User: The target is a TerB family tellurite resistance protein from Bacteroidota.

Target sequence: MPKEFDKLTEAEQQQLLDAIPLITILIAGADGEMDHNELKWAEKMTNIRSYDNNKLQEYFKMVGERFAPRIDELIQELPDDTEARQAILSNRLAALNPILHKIDDFDAAIYYKNFRTFAKHVAESSGGLLRFLSIGPKEAELIELPMLDEF

Starting minibinder: MTKEELKEKAIEIYKILEKEVDKLFELDDEVEENPDVSEDVQRKVHSIILNILDAMEMVFEIIKELQN

The predicted pose of the binder on its target:
């Protein structure tokens, strides 16, 4: 368990673990369709980070333990309408802000950077960043995760 | 060469890199399934994938600049 989790309740720990599945659904579903290939890429990217020598290795191991079933659970809780889905996902990701403010600033900055990098890598795998140029300025901003505070 | 022609070449390069990442994911699957392949090889395949994804992001920024 990552050391920064000691400052969080179990519910807050689960919310932080949900960040990666939520980002995946937000980005992979931005054009309204999510297929098994896009989700497989996201699962692969999570797995790579869980074995790569990086500061969030243990966090990504925990995310990866239930990644696919957690994605399925979250998708079932979300509406099919793309705009409604994006609004709910943005609100749930914004709820991470008070949690990230509870951990020390150095750790929060690492999470923030890794969440944004992960979002961009998912976007590269989900039909490419090129499609974000064509869908609209609001949707193109999603890969920057604007609902998160700057840590 | 015009800005539009440069942009189209950058788009072509981006699409090539995207296809190569797909091939690297296939390689990674085969490496993972083979018990005779070392973890060092697996880690190198992972690093190549992450580096190419970072390179694709830079190509995307070039495309964005050429559209303006």
């Amino acid at each position: 368990m990552p050391k920064e989790f000691d400052k969080l309740t179990e519910a807050e720990q689960q919310q932080l673990l949900d960040a990666i599945p939520l980002i995946t659904i937000l980005i992979a579903g931005a054009d309204g369709e999510m297929d098994h290939n896009e989700l497989k890429w996201a699962e692969k990217m999570t797995n790579i980070r869980s074995y790569d020598n990086n500061k969030l290795q243990e966090y990504f191991k925990m995310v990866g333990e239930r990644f696919a079933p957690r994605i399925d659970e979250l998708i079932q809780e979300l509406p099919d309408d793309t705009e409604a889905r994006q609004a709910i996902l943005s609100n749930r990701l914004a709820a991470l802000n008070p949690i990230l403010h509870k951990i020390d600033d150095f750790d929060a900055a690492i999470y923030y950077k890794n969440f944004r990098t992960f979002a961009k890598h998912v976007a590269e795998s989900s039909g490419g960043l090129l499609r974000f140029l064509s869908i609209g300025p609001k949707e193109a901003e999603l890969i920057e995760l604007p609902m998160l505070d700057e840590f | 060469m015009t800005k539009e022609e440069l942009k189209e070449k950058a788009i072509e390069i981006y699409k090539i890199l995207e296809k190569e990442v797909d091939k690297l994911f296939e390689l990674d699957d085969e490496v993972e399934e083979n018990p005779d392949v070392s973890e060092d090889v697996q880690r190198k395949v992972h690093s190549i994938i992450l580096n190419i994804l970072d390179a694709m992001e830079m190509v995307f920024e070039i495309i964005k600049e050429l559209q303006n």

Expert: All structures and binding changes here come from computation, not measurement.

User: Before I order L53S, E57I and F60Y together, do they hurt binding?

Expert: Binder L53 touches target M45, H121 and E124; E57 pairs with target K120 but sits near like-charged E124; F60 covers target L129, L130 and L133. Predicted binding is essentially unchanged, so the start remains the running best. S53 keeps only H121, I57 meets K120 and H121, and Y60 trades L130 for target I143. Gains and losses may cancel.

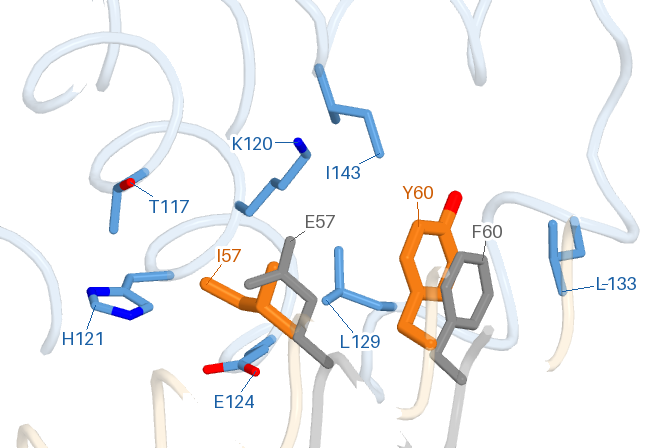
F60Y and E57I near target K120, H121 and L129, with old side chains gray, new ones orange and target residues blue. The close-ups each come from a single predicted structure, whose polar contacts are dashed; the text follows the consensus of the predictions, so the two can differ.

User: Is combining F25A, D28Q and D29Y neutral?

Expert: On the binder's first helix, F25 rests against target W41, K44 and M45, while both aspartates form salt bridges with that lysine. The variant is predicted to be detrimental and is dropped. No reliable pose emerges, though losing both aromatic packing and charge pairing is a plausible cause.

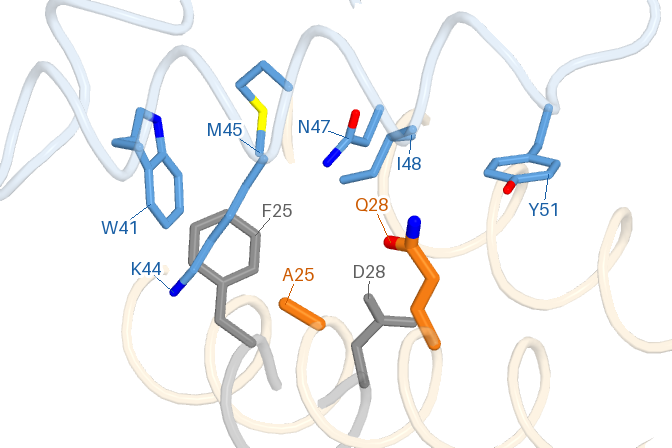
F25A and D28Q beside target W41, K44 and M45.

User: Rate K15Y: helps, hurts, or neutral?

Expert: Binder K15 lies against target L130. The replacement hurts predicted binding, so lysine stays. The binder's placement becomes uncertain, leaving no contacts to explain why.

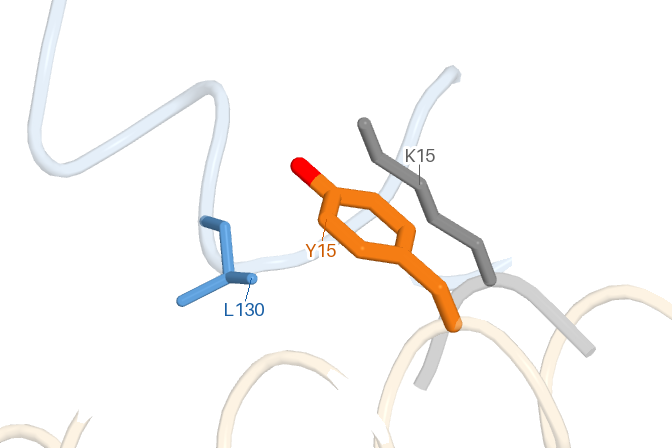
K15Y beside target L130.

User: Is binding worse or better with E57Q, I63N and K64R?

Expert: These second-helix residues contact target K120, L130 and L133, respectively. Predicted binding is worse, and the start stands. There is no trustworthy pose, but polar asparagine may suit the leucine patch poorly, and glutamine cannot keep the salt bridge.

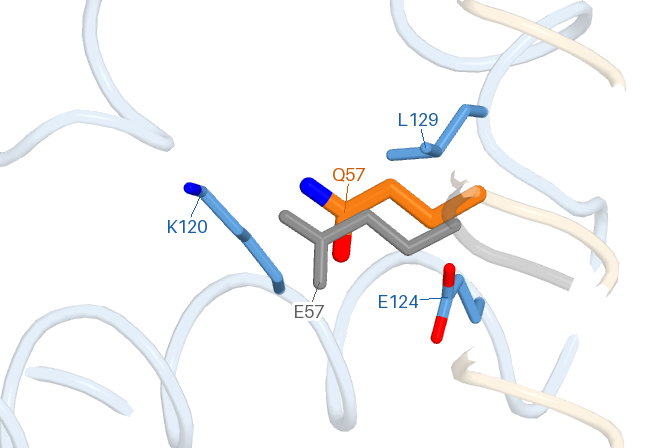
E57Q near target K120, E124 and L129.

User: Do E18Q, E57I and F60V compromise recognition?

Expert: Binder E18 hydrogen-bonds to the target's G128 backbone, E57 sits by target K120 and E124, and F60 covers the leucine patch. Recognition is predicted to improve, making this the running best. Q18 bonds to the target's G127 backbone, I57 packs against target K120 and H121, and V60 retains target L129 and L130. Removing negative charge near E124 may help, though no replacement is tested alone.

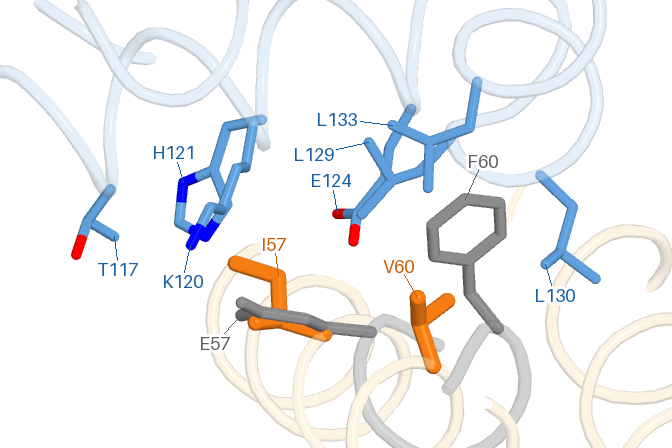
E57I and F60V with target K120, H121, E124, L129 and L130.

User: Would adding D28M, D54G and I57V hurt binding?

Expert: Binder D28 touches target W41 and pairs with K44, D54 hydrogen-bonds to target H121, and I57 contacts target K120, H121 and E124. Predicted binding suffers, so none is kept. M28 rests on target K44 and I48 without the salt bridge, G54 only grazes H121, and V57 keeps just K120. Losing polar bonds and packing around H121 probably contributes.

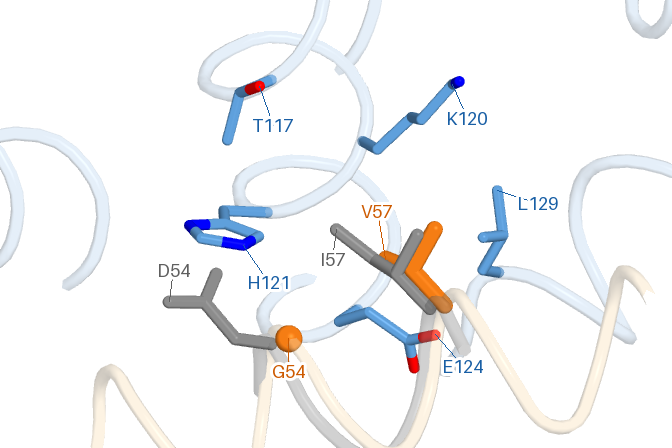
I57V and D54G near target K120, H121 and E124.

User: Is K44L on the binder a neutral change?

Expert: The binder's own K44 makes no lasting target contact. The prediction is neutral, and the running best stays. Leucine also makes none, and a salt bridge from binder K64 to target E144 disappears at little apparent cost.

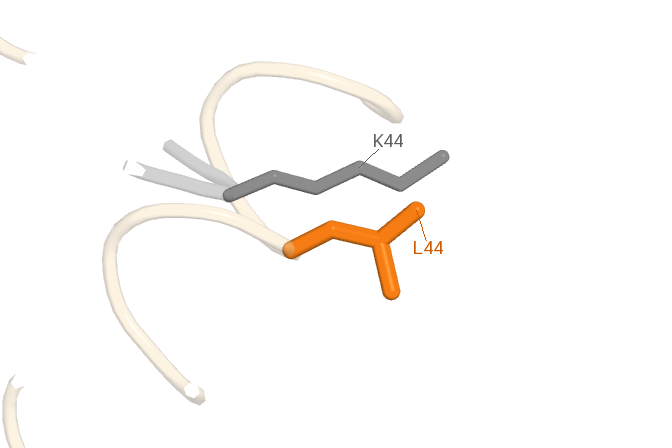
Binder K44L, with no target residue close enough to draw.

User: Does Y14K help, hurt, or do neither?

Expert: Binder Y14 touches target L130 and hydrogen-bonds to the L129 backbone. The replacement hurts computed binding and is discarded. Lysine still touches L130 and gains a salt bridge with target E124, but backbone hydrogen bonds involving binder positions 14, 18 and 57 vanish. An aromatic ring seems more valuable here than a charge pair.

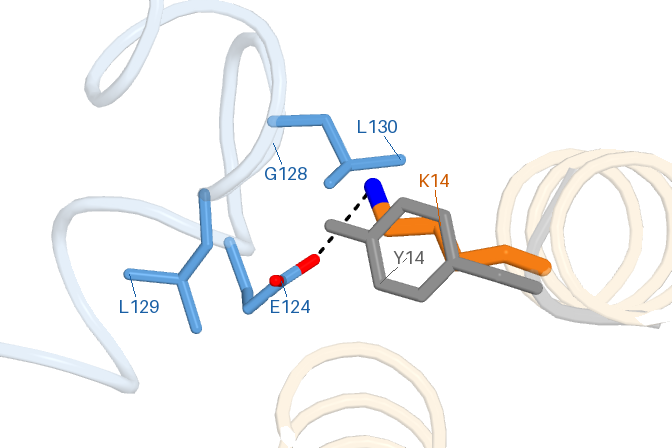
Y14K among target E124, L129 and L130.

User: Is binding worse or better with L53A?

Expert: Binder L53 leans on target H121 and E124. Predicted binding is better, and A53 joins the running best. Alanine touches only H121, and the binder shifts: its Y14 and Q18 now hydrogen-bond to the E124 backbone, and Q18 reaches target W41. A smaller side chain may let the helices settle more favorably.

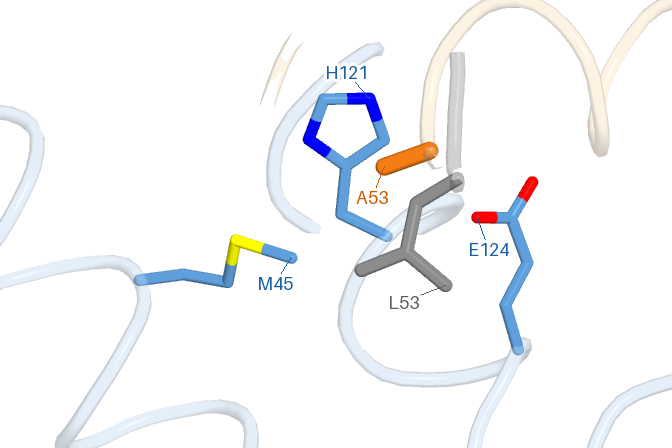
L53A beside target M45, H121 and E124.

User: Does P35S compromise recognition?

Expert: P35 lies in a binder loop without persistent target contact. Modelled recognition is unaffected, and proline stays. Serine does not engage the target either, which probably explains the tolerance.

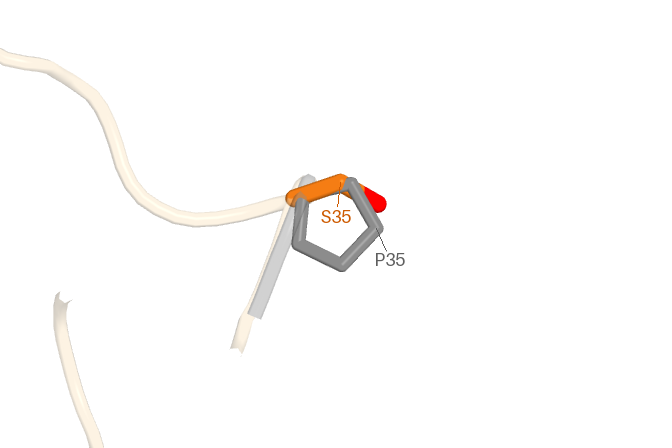
P35S, with no target residue near enough to show.

User: Before I order L17Q, E39K and I52T, do they hurt binding?

Expert: None of these binder residues steadily touches the target. The variant is predicted to be essentially neutral and is not adopted. The new side chains also stay off the interface, likely explaining the result.

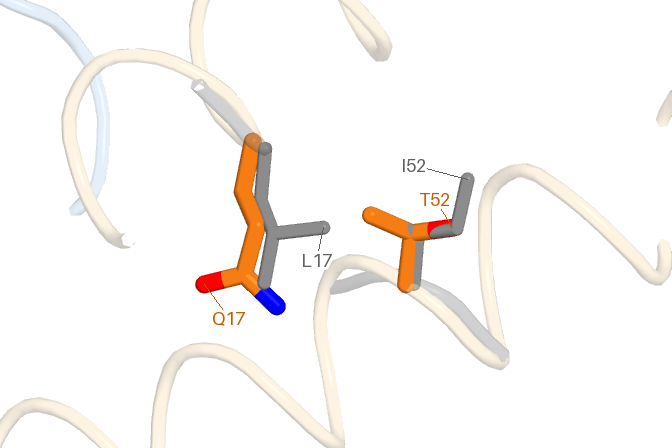
L17Q and I52T, with no target residue within drawing range.

User: Are F25I, A53K and I57N together neutral?

Expert: Binder F25 contacts target W41 and K44, while A53 and I57 face the target's K120, H121 and E124 cluster. The prediction is strongly detrimental, so the running best holds. No dependable pose remains. Lysine may crowd a site that favors alanine, and the other replacements may weaken packing, but their effects cannot be separated.

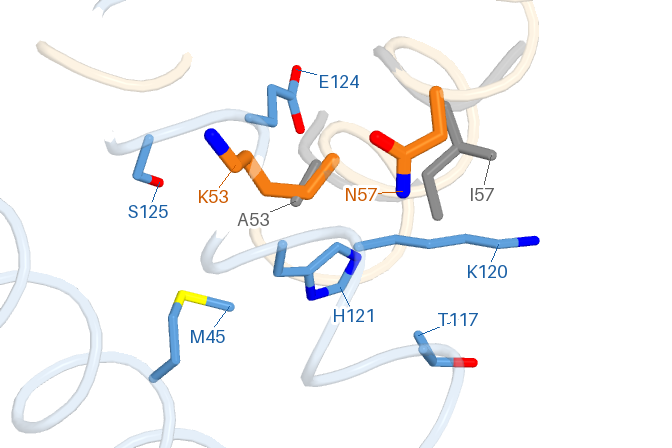
I57N and A53K near target K120, H121 and E124.

User: Rate E32F, L50H and I63L: helps, hurts, or neutral?

Expert: Binder L50 packs against target I48 and D52, while E32 and I63 merely brush target N47 and L133, respectively. This hurts predicted binding greatly and is dropped. F32 meets target Y51, H50 hydrogen-bonds to D52, and L63 skims target L130. Those contacts may not repay the lost hydrophobic packing against I48.

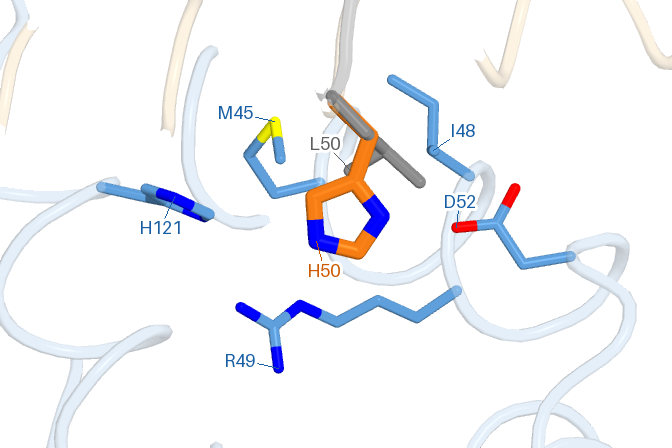
L50H beside target I48, R49 and D52.

User: Is binding worse or better with Y14F, Q18L and V60Y?

Expert: Binder Y14 touches target E124, L129 and L130; Q18 touches target W41, S125 and S126; both hydrogen-bond to target backbone. V60 touches L129. Predicted binding is far worse, and nothing carries forward. F14 and L18 retain some packing but lose those hydrogen bonds, while Y60 extends to target L133 and I143. Lost polar anchoring or added bulk could be responsible.

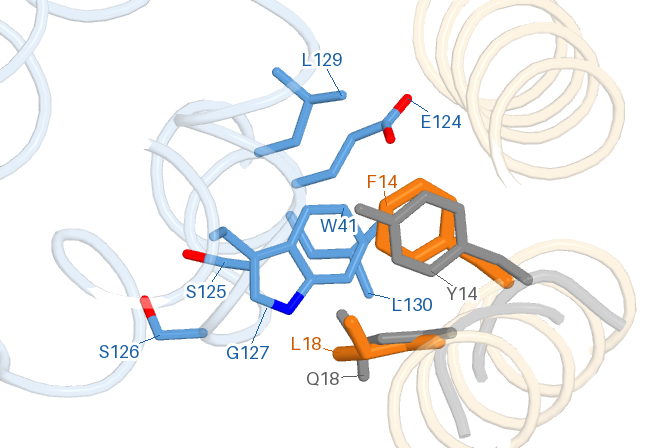
Q18L and Y14F with target W41, E124, S125 and L130.

User: Do K19S, D22V and V60Y compromise recognition?

Expert: Binder K19 has no stable contact, D22 hydrogen-bonds to target W41, and V60 touches target L129. Predicted recognition is compromised, so the running best remains. S19 stays uninvolved, V22 touches W41 without the hydrogen bond, and Y60 again reaches target L133 and I143. The lost bond may matter, as may tyrosine's bulk, although the first variant tolerates it.

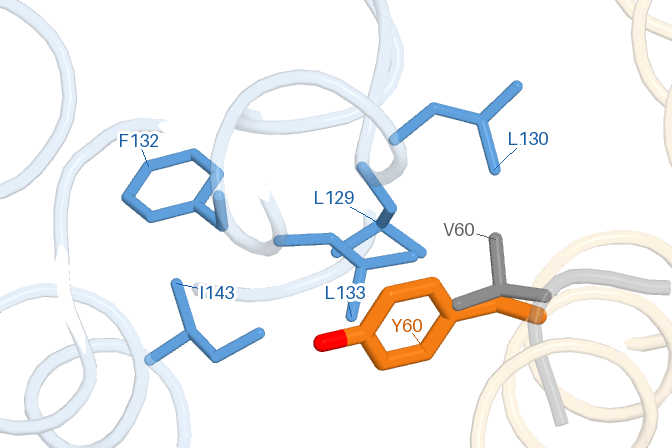
V60Y near target L129, L133 and I143.

User: Would Y14F, I16E and E39K hurt binding?

Expert: Of these binder residues, only Y14 engages the target, at E124, L129 and L130. The combination actually helps predicted binding and becomes the running best. F14 lies against E124 and L130, binder I11 gains contact with L130, and E16 and K39 stay off the interface. Tyrosine's hydroxyl appears dispensable, pointing to Q18L or V60Y in the earlier large loss. The contacts do not establish which replacement brings this gain.

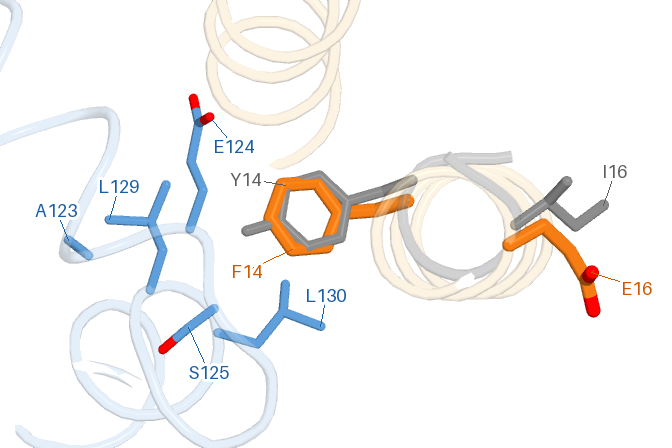
Y14F and I16E with target E124, L129 and L130.

User: Which design is best overall?

Expert: That last variant, which is predicted to bind far better than the start, with a confidently modelled interface. It carries Y14F, I16E, E18Q, E39K, L53A, E57I and F60V.

Final sequence: MTKEELKEKAIEIFKELQKEVDKLFELDDEVEENPDVSKDVQRKVHSIILNIADAMIMVVEIIKELQN

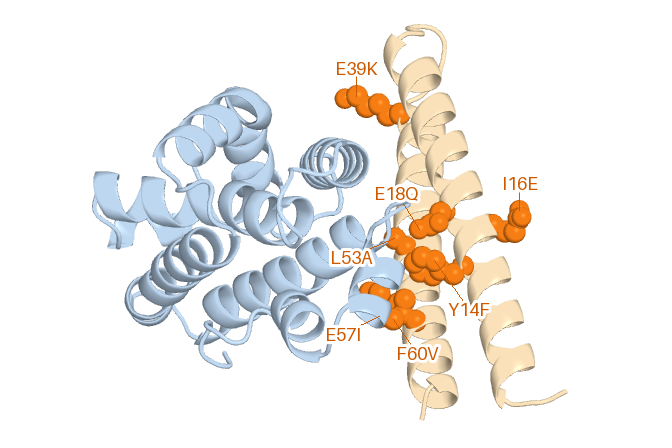
The final complex, with the target pale blue, the binder pale orange and side chains that differ from the start as orange spheres.

User: What does this target want from a binder?

Expert: On the binder's first helix, the predictions favor an aromatic ring at 14 against target E124 and L130, glutamine at 18 bonding to target backbone, and phenylalanine at 25 against target W41, K44 and I48. Aspartates at binder 22, 28 and 29 complement target K40 and K44.

On the second helix, they favor small alanine at 53 and hydrogen-bonding aspartate at 54, both facing target H121. Aliphatic side chains suit binder 50 against target I48, 57 against target K120, and 60 and 63 against the target's leucine patch.

Single replacements argue against lysine at binder 14, tyrosine at 15 and leucine's bulk at 53. Less directly, combined variants discourage removing the ring at 25, stripping polar contacts from 18, 22, 28 or 54, putting polar replacements at 50, 57 or 63, and enlarging V60 to tyrosine.